The target is a Cro/C1-type helix-turn-helix DNA-binding domain protein from Deinococcus, possibly one domain of a longer chain. The site is a patch of helices and connecting loops, rich in arginine and tyrosine, which a 71-residue minibinder faces with its strands and loops.

Target sequence: MTTGGGKYTARVTFRELLETRGLSAYRVATEGRGTVSRNAVYALARGEVDRVDLGTLGKLADVLERLTGDRVTVGDLLTLERTP

Starting binder: QRRRFYLYSVVFRARRRRGGQEQEREYVLYLEIDAETLEIVDAPLFEGGNEEEEDPEFVRAATEAVLRLIL

Folding the sequences together gives this model.
């Protein structure tokens, strides 16, 4: 067992945000039609991505603000998790 | 109101005829279900990571196969 020094993993947290707000991925994809691809919304909702464009994050945040009425931060969509 | 949804993804490969040639293609089916009603909210099927499949018979067959897996 290793002592000292942690290991960080980056993870998309879009699914958790959907659950908290009571939103389906379908609703977000529908609202985002023309600005965010439908595949991107579903892939992000599953967390099955190893990268995301900064532009995509901005456009997704715009869609989410329209749906929720609340501002969106990067912390709402991405996290760093530390494993000891 | 807080509504919950289940979301599944299934990656599979299938041989499809395109332009007179059979080619093996990779697909992702997403299946979103309303947790309260158990109705399918959406079931998009994508080829090659971003191209949505529009053949209704193929989409239906894929959706039915996935439903049997997650029963």

All structures here are computed, and every reported effect on binding is a prediction from an interface score, with no experiment behind it. Each variant applies swaps to the parent, the best binder so far.

## Around strand 3

What does Asp42→Phe/Pro44→Gln/Phe46→Leu/Glu52→Tyr do? It scores far below the parent, and no reliable complex emerges. All four original residues contact the target's Arg38, with Asp42 and Glu52 forming salt bridges. Removing both negative charges is a plausible cause, though the swaps cannot be judged separately.

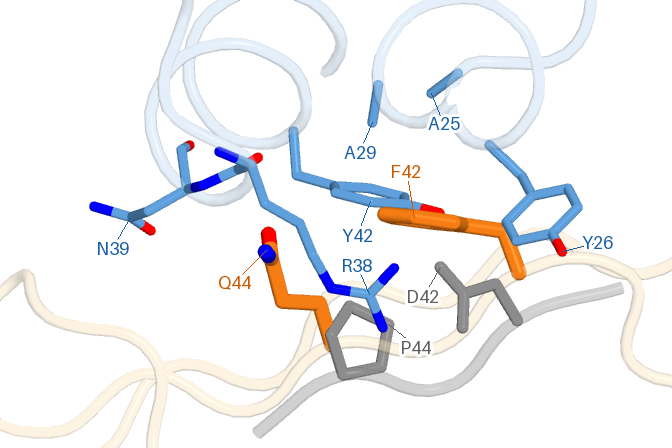
Asp42→Phe/Pro44→Gln overlaid on the parent's pose near target Tyr26, Arg38 and Tyr42, with old side chains gray, new ones orange and target residues blue. Only one of the repeated predictions is pictured each time, with dashes for its possible hydrogen bonds; the text follows the consensus of the predictions, so the two can differ.

## Acids in strand 1

How does Leu7→Glu/Ser9→Glu/Gly48→Asp/Val59→Thr fare? It is greatly inferior by the score, with no trustworthy placement. In the parent, Leu7 rests against the target's Tyr42, Ala45 and Arg46, while Ser9 hydrogen-bonds to Arg46 and Glu48. The other two positions make no lasting contact. Glu9 might be repelled by the target's Glu48, but this variant cannot establish that.

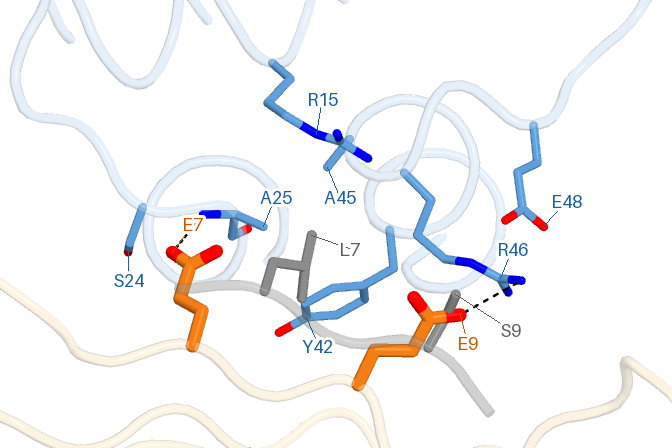
Leu7→Glu/Ser9→Glu near target Tyr42, Ala45, Arg46 and Glu48.

## Position 7 alone

What about Leu7→Glu by itself? It also scores far below the parent and yields no dependable pose, so this swap could account for the previous result. Although the target's Arg46 is close, the spot seems to call for nonpolar packing. Burying a carboxylate against a tyrosine ring and an alanine is likely to be costly.

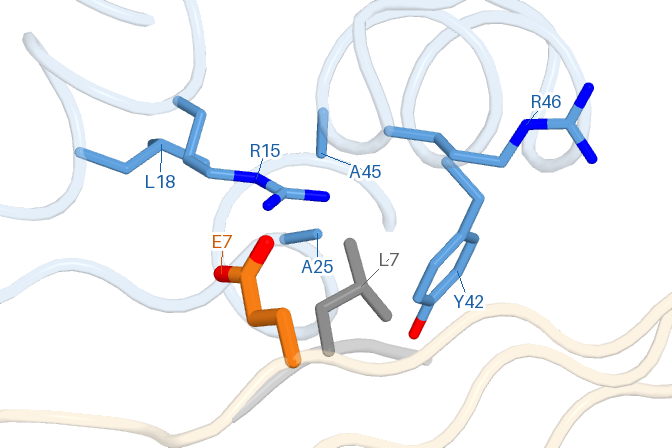
Leu7→Glu beside target Tyr42, Ala45 and Arg46.

## Methionine in strand 2

Where does Glu32→Met lead? The score falls far below the parent's. Glu32 lies against the target's Ser24 and Ala25 and hydrogen-bonds to the backbone of Ala25 and Tyr26, at the start of a helix. Such exposed amides suit a carboxylate, and methionine is a poor substitute. The binder docks differently, with Met32 against the target's Asn39, suggesting that the glutamate fixes its orientation.

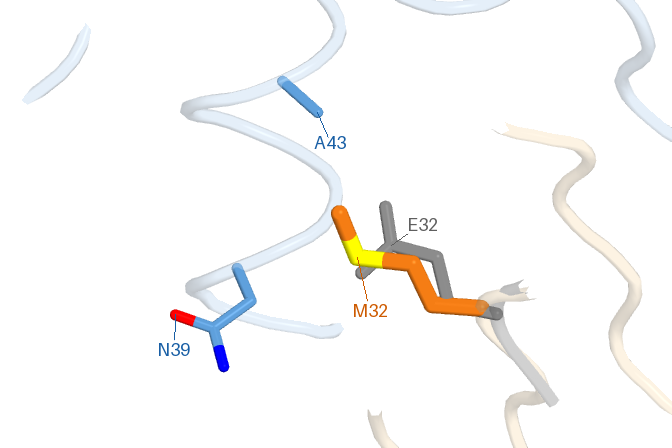
Glu32→Met near target Asn39 and Ala43, with the old binder overlaid on the new pose.

## The loop at position 50

What comes of Asn50→Gly? This variant scores above the parent and replaces it, so Gly50 is carried forward. Both residues only graze the target's Asn39, and the binder's Gly49 loses its backbone hydrogen bond to that asparagine. The contacts do not explain the gain.

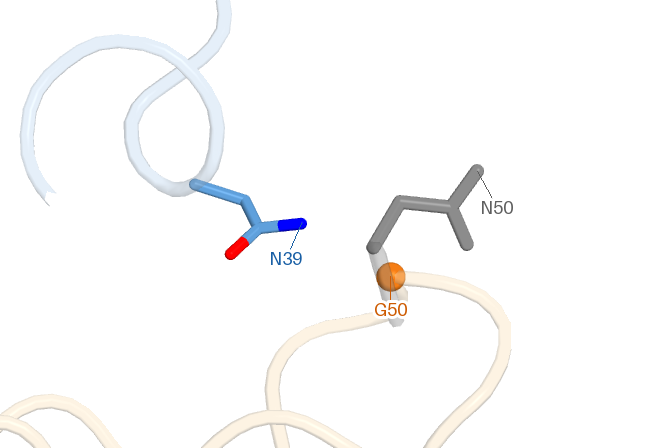
Asn50→Gly beside target Asn39.

## Near the N-terminus

Does Arg3→Pro make a difference? It scores about level with the parent, which is kept. Arg3 brushes the target's Gly22, and Pro3 brushes Glu19 instead. The binder also loses packing of Arg2 on the target's Thr20 and of Glu52 on Arg38, so these touches appear to count for little.

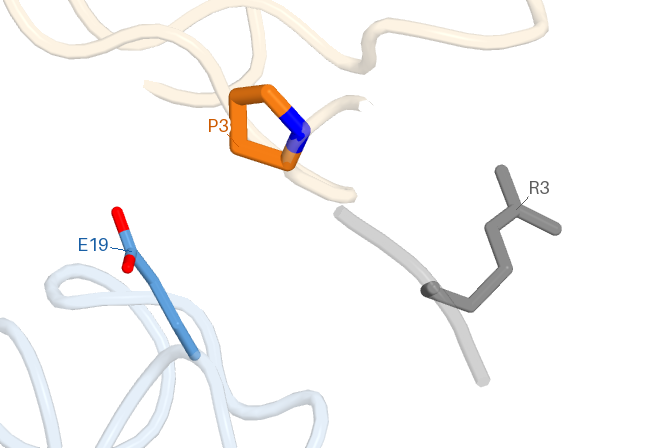
Arg3→Pro near target Glu19, with the old binder overlaid on the new pose.

## Strand 2 and two loops

How does Ile33→Val/Asp42→Thr/Pro44→Ala/Gly50→Asp compare? It is far inferior by the score. Thr42 still lies against the target's Tyr26 and Tyr42, but lacks aspartate's salt bridge to Arg38 and hydrogen bond to Tyr42. Ala44 and Glu52 no longer pack against Arg38, and Leu7 leaves the target's Tyr42. Val33 makes no steady contact, and Asp50 hardly any. New hydrogen bonds to the target's Asn39 do not compensate, and the weaker hold on Arg38 may be the main cost.

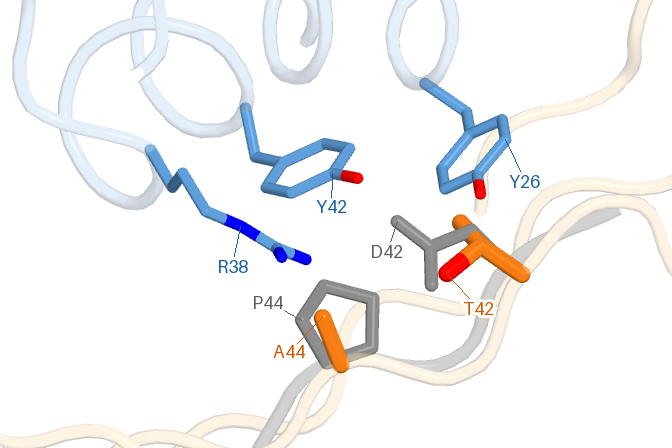
Asp42→Thr/Pro44→Ala facing target Tyr26, Arg38 and Tyr42.

## Lysine at position 30

What is the effect of Tyr30→Lys? It scores far below the parent, with no credible docking. The binder's Tyr30 covers the target's Tyr42, Ala43 and Arg46. Lysine gives up that broad ring and brings positive charge toward an arginine, and either change could explain the loss.

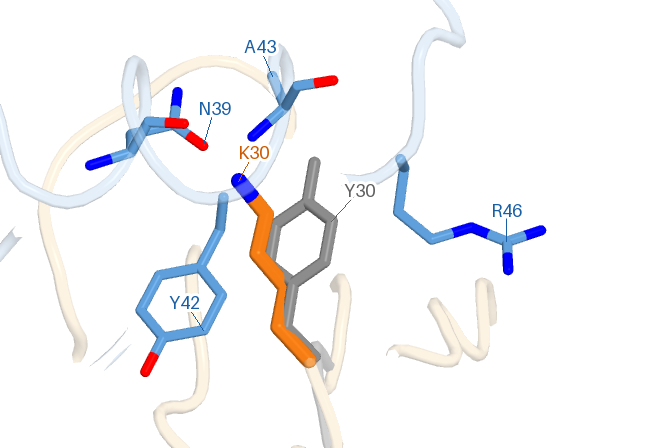
Tyr30→Lys overlaid on the parent's pose near target Tyr42, Ala43 and Arg46.

## A hydroxyl at position 5

Does Phe5→Tyr shift the score? Hardly at all, and the parent stays. Both rings sit against the target's Leu23 and Ser24, and both residues keep a backbone hydrogen bond to Arg15. The added hydroxyl seems to be accommodated without finding a partner.

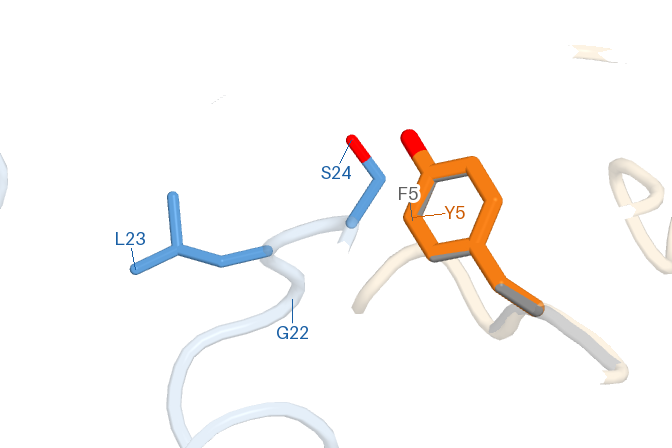
Phe5→Tyr against target Gly22, Leu23 and Ser24.

## Threonine in strand 3

What follows from Phe46→Thr? The variant is much inferior by the score. Phe46 spans the target's Arg38 and Asn39, whereas the short threonine only just reaches Asn39. The binder's Glu32 gains packing and a hydrogen bond with the target's Tyr42, but these apparently cannot replace a flat ring against the arginine.

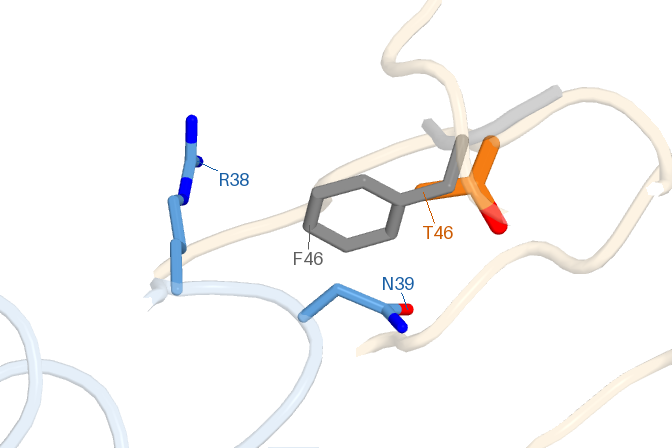
Phe46→Thr beside target Arg38 and Asn39.

## Two tryptophans

How does Ser9→Ala/Tyr30→Trp/Phe46→Trp/Glu52→Arg turn out? It scores far below the parent, and its placement is uncertain. Alanine cannot make Ser9's side-chain hydrogen bonds, and Arg52 puts a like charge where the salt bridge to the target's Arg38 was. The larger rings may also crowd the interface, but no single cause can be picked out.

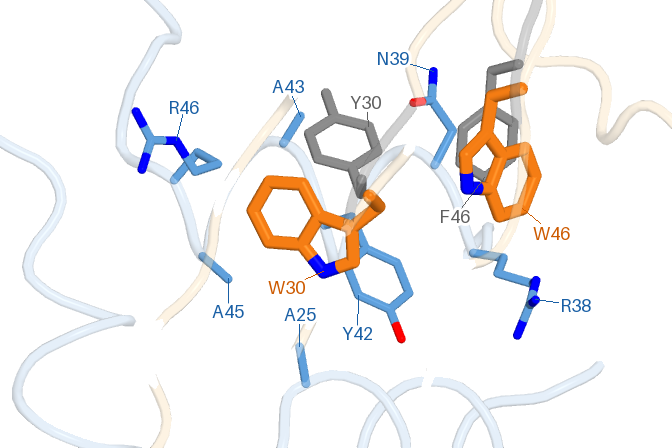
Tyr30→Trp/Phe46→Trp overlaid on the parent's pose near target Arg38, Asn39, Tyr42 and Arg46.

## Across the sheet

What happens with Leu7→His/Glu32→Tyr/Asp42→Glu/Phe46→Thr? The result is far inferior by the score, without a convincing pose. Phe46→Thr is already costly alone, and this variant also removes the backbone-binding Glu32 and makes position 7 more polar. It therefore says little about whether glutamate could stand in for Asp42.

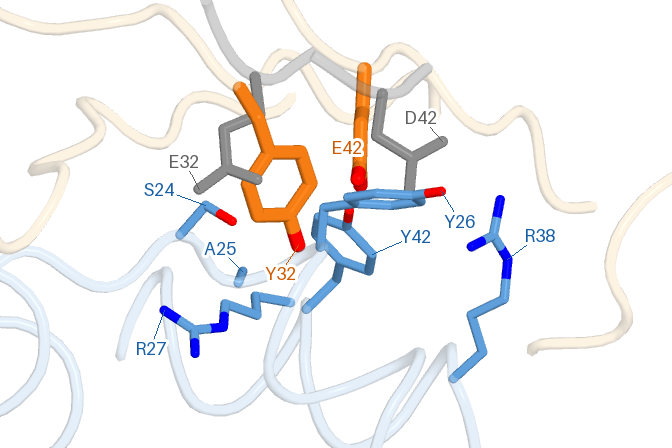
Glu32→Tyr/Asp42→Glu overlaid on the parent's pose near target Ala25, Tyr26, Arg38 and Tyr42.

## Strands 1 and 3

Where does Phe5→Arg/Arg13→Thr/Ala14→Val/Leu45→Ala land? It lands far below the parent. Arg5 trades the ring's packing on the target's Leu23 and Ser24 for a hydrogen bond to the Leu23 backbone. The binder shifts, bringing Ala45, previously a noncontacting position, against the target's Tyr26, Arg38 and Tyr42, while Leu7 and Ser9 loosen their hold on Arg46. Positions 13 and 14 stay off the interface. Either the lost ring or altered packing within the binder could drive the shift.

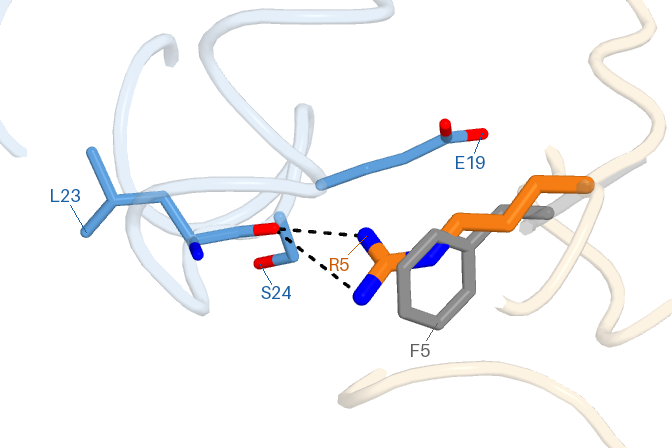
Phe5→Arg near target Glu19, Leu23 and Ser24, with the old binder overlaid on the new pose.

## Strand 1 and position 44

What about Phe5→Tyr/Leu7→Glu/Arg13→Thr/Pro44→Ala? It scores far below the parent, and the model finds no reliable arrangement. Tyr5 is neutral alone, while Glu7 is damaging alone, so losing leucine's packing on the target's Tyr42, Ala45 and Arg46 is probably explanation enough.

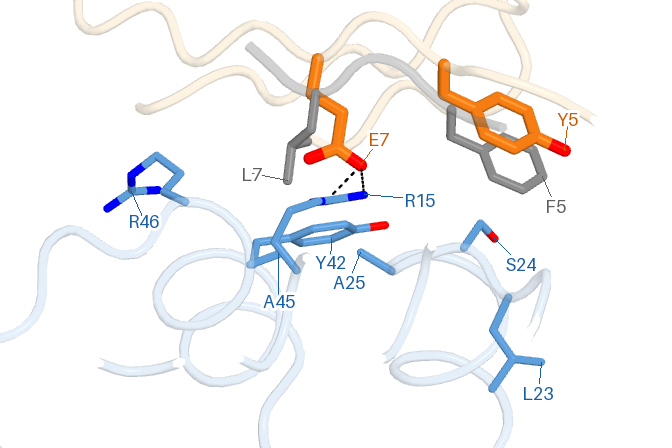
Leu7→Glu/Phe5→Tyr near target Leu23, Ser24, Tyr42 and Arg46.

## Phenylalanine and proline

How does Leu7→Phe/Ser9→Pro/Gly48→Asp/Gly50→Asp score? It roughly ties with the parent, which remains in place. Phe7 keeps leucine's packing partners and adds the target's Arg15, though the backbone hydrogen bond to Arg46 goes. Pro9 still leans on Arg46 but lacks serine's hydrogen bonds. Neither aspartate engages the target much, and the binder's Gly49 regains its bond to Asn39. Gains and losses may cancel, but a larger nonpolar residue evidently fits at position 7 in this setting.

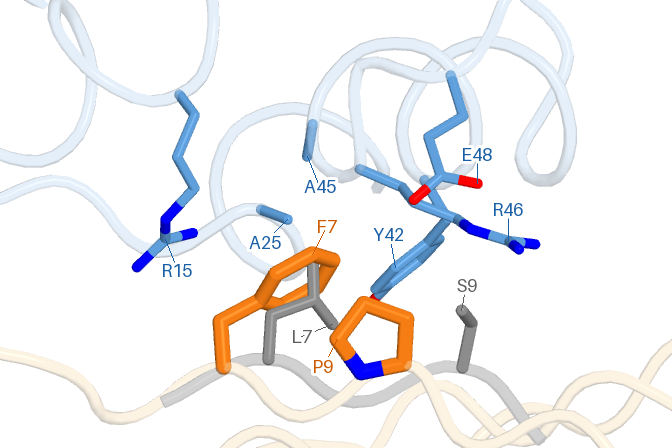
Leu7→Phe/Ser9→Pro near target Arg15, Tyr42, Arg46 and Glu48.

## Two phenylalanines

What does Arg2→Lys/Leu7→Phe/Tyr30→Phe/Glu52→Met bring? It is greatly inferior by the score, and no firm pose is predicted. Phe7 is tolerated in the previous variant, so suspicion falls on the other swaps or their combination. Met52 cannot form a salt bridge with the target's Arg38, Phe30 lacks tyrosine's hydroxyl, and Lys2 alters the residue resting on the target's Thr20.

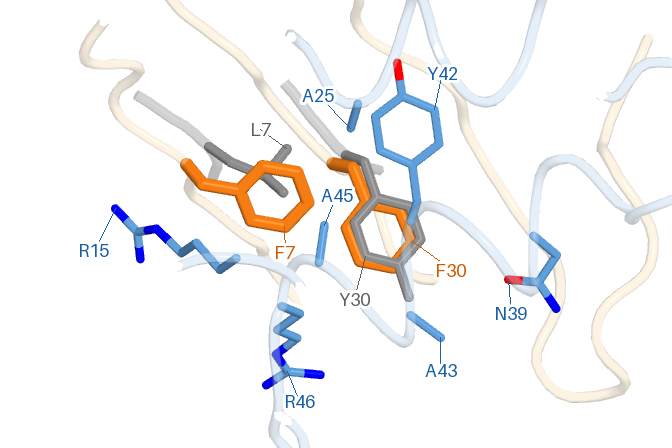
Leu7→Phe/Tyr30→Phe near target Tyr42, Ala43, Ala45 and Arg46.

## The tail, strand 2 and the helix

What is the outcome of Arg2→Leu/Arg3→Pro/Ile33→Leu/Val66→Ala? It scores above the parent and takes its place. Leu2 rests on the target's Gly22, where Arg2 lay on Thr20, and Pro3 only skims Gly22. Positions 33 and 66 make no steady contact. Shedding positive charge near an arginine-rich surface might help, but Arg3→Pro alone is neutral, and no swap can take individual credit.

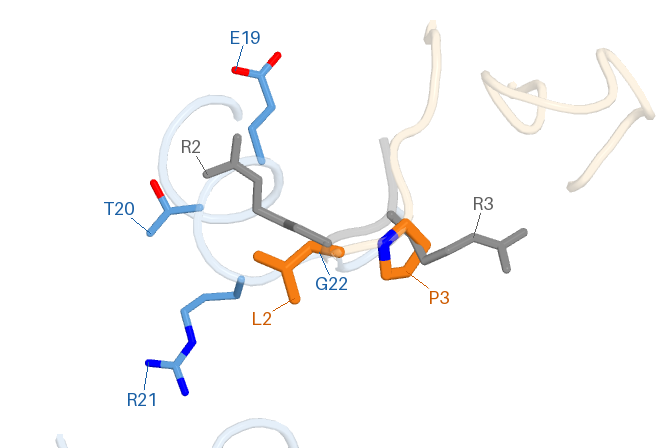
Arg2→Leu/Arg3→Pro near target Glu19, Thr20, Arg21 and Gly22.

## What this target wants

The best design carries Arg2→Leu/Arg3→Pro/Ile33→Leu/Asn50→Gly/Val66→Ala. It scores far above the starting binder, with a confidently predicted interface.

Final binder: QLPRFYLYSVVFRARRRRGGQEQEREYVLYLELDAETLEIVDAPLFEGGGEEEEDPEFVRAATEAALRLIL

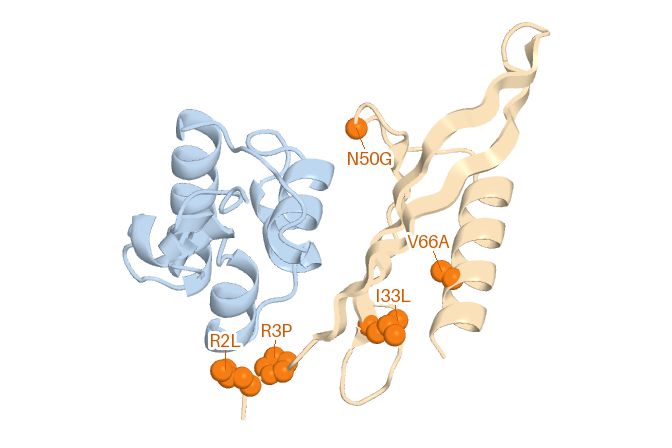
The final complex, with the target pale blue, the binder pale orange and side chains that differ from the start as orange spheres.

The predictions favor nonpolar and aromatic packing in the middle of the site. Binder position 7 suits leucine, or possibly phenylalanine, against the target's Tyr42, Ala45 and Arg46, with Tyr30 alongside. Phe46 covers the target's Arg38 and Asn39, and position 5 accepts phenylalanine or tyrosine against Leu23 and Ser24.

They also favor precisely placed acids: Glu32 at the target's Ala25 and Tyr26 backbone, and Asp42 and Glu52 at Arg38, with Pro44 packing nearby. The evidence for those last three comes only from combined swaps. Ser9's hydrogen bonds appear replaceable in at least one setting.

The clearest swaps to avoid are glutamate at 7, lysine at 30, methionine at 32 and threonine at 46. The predicted gains come from leaving the central contacts intact and changing residues at the rim or away from the interface.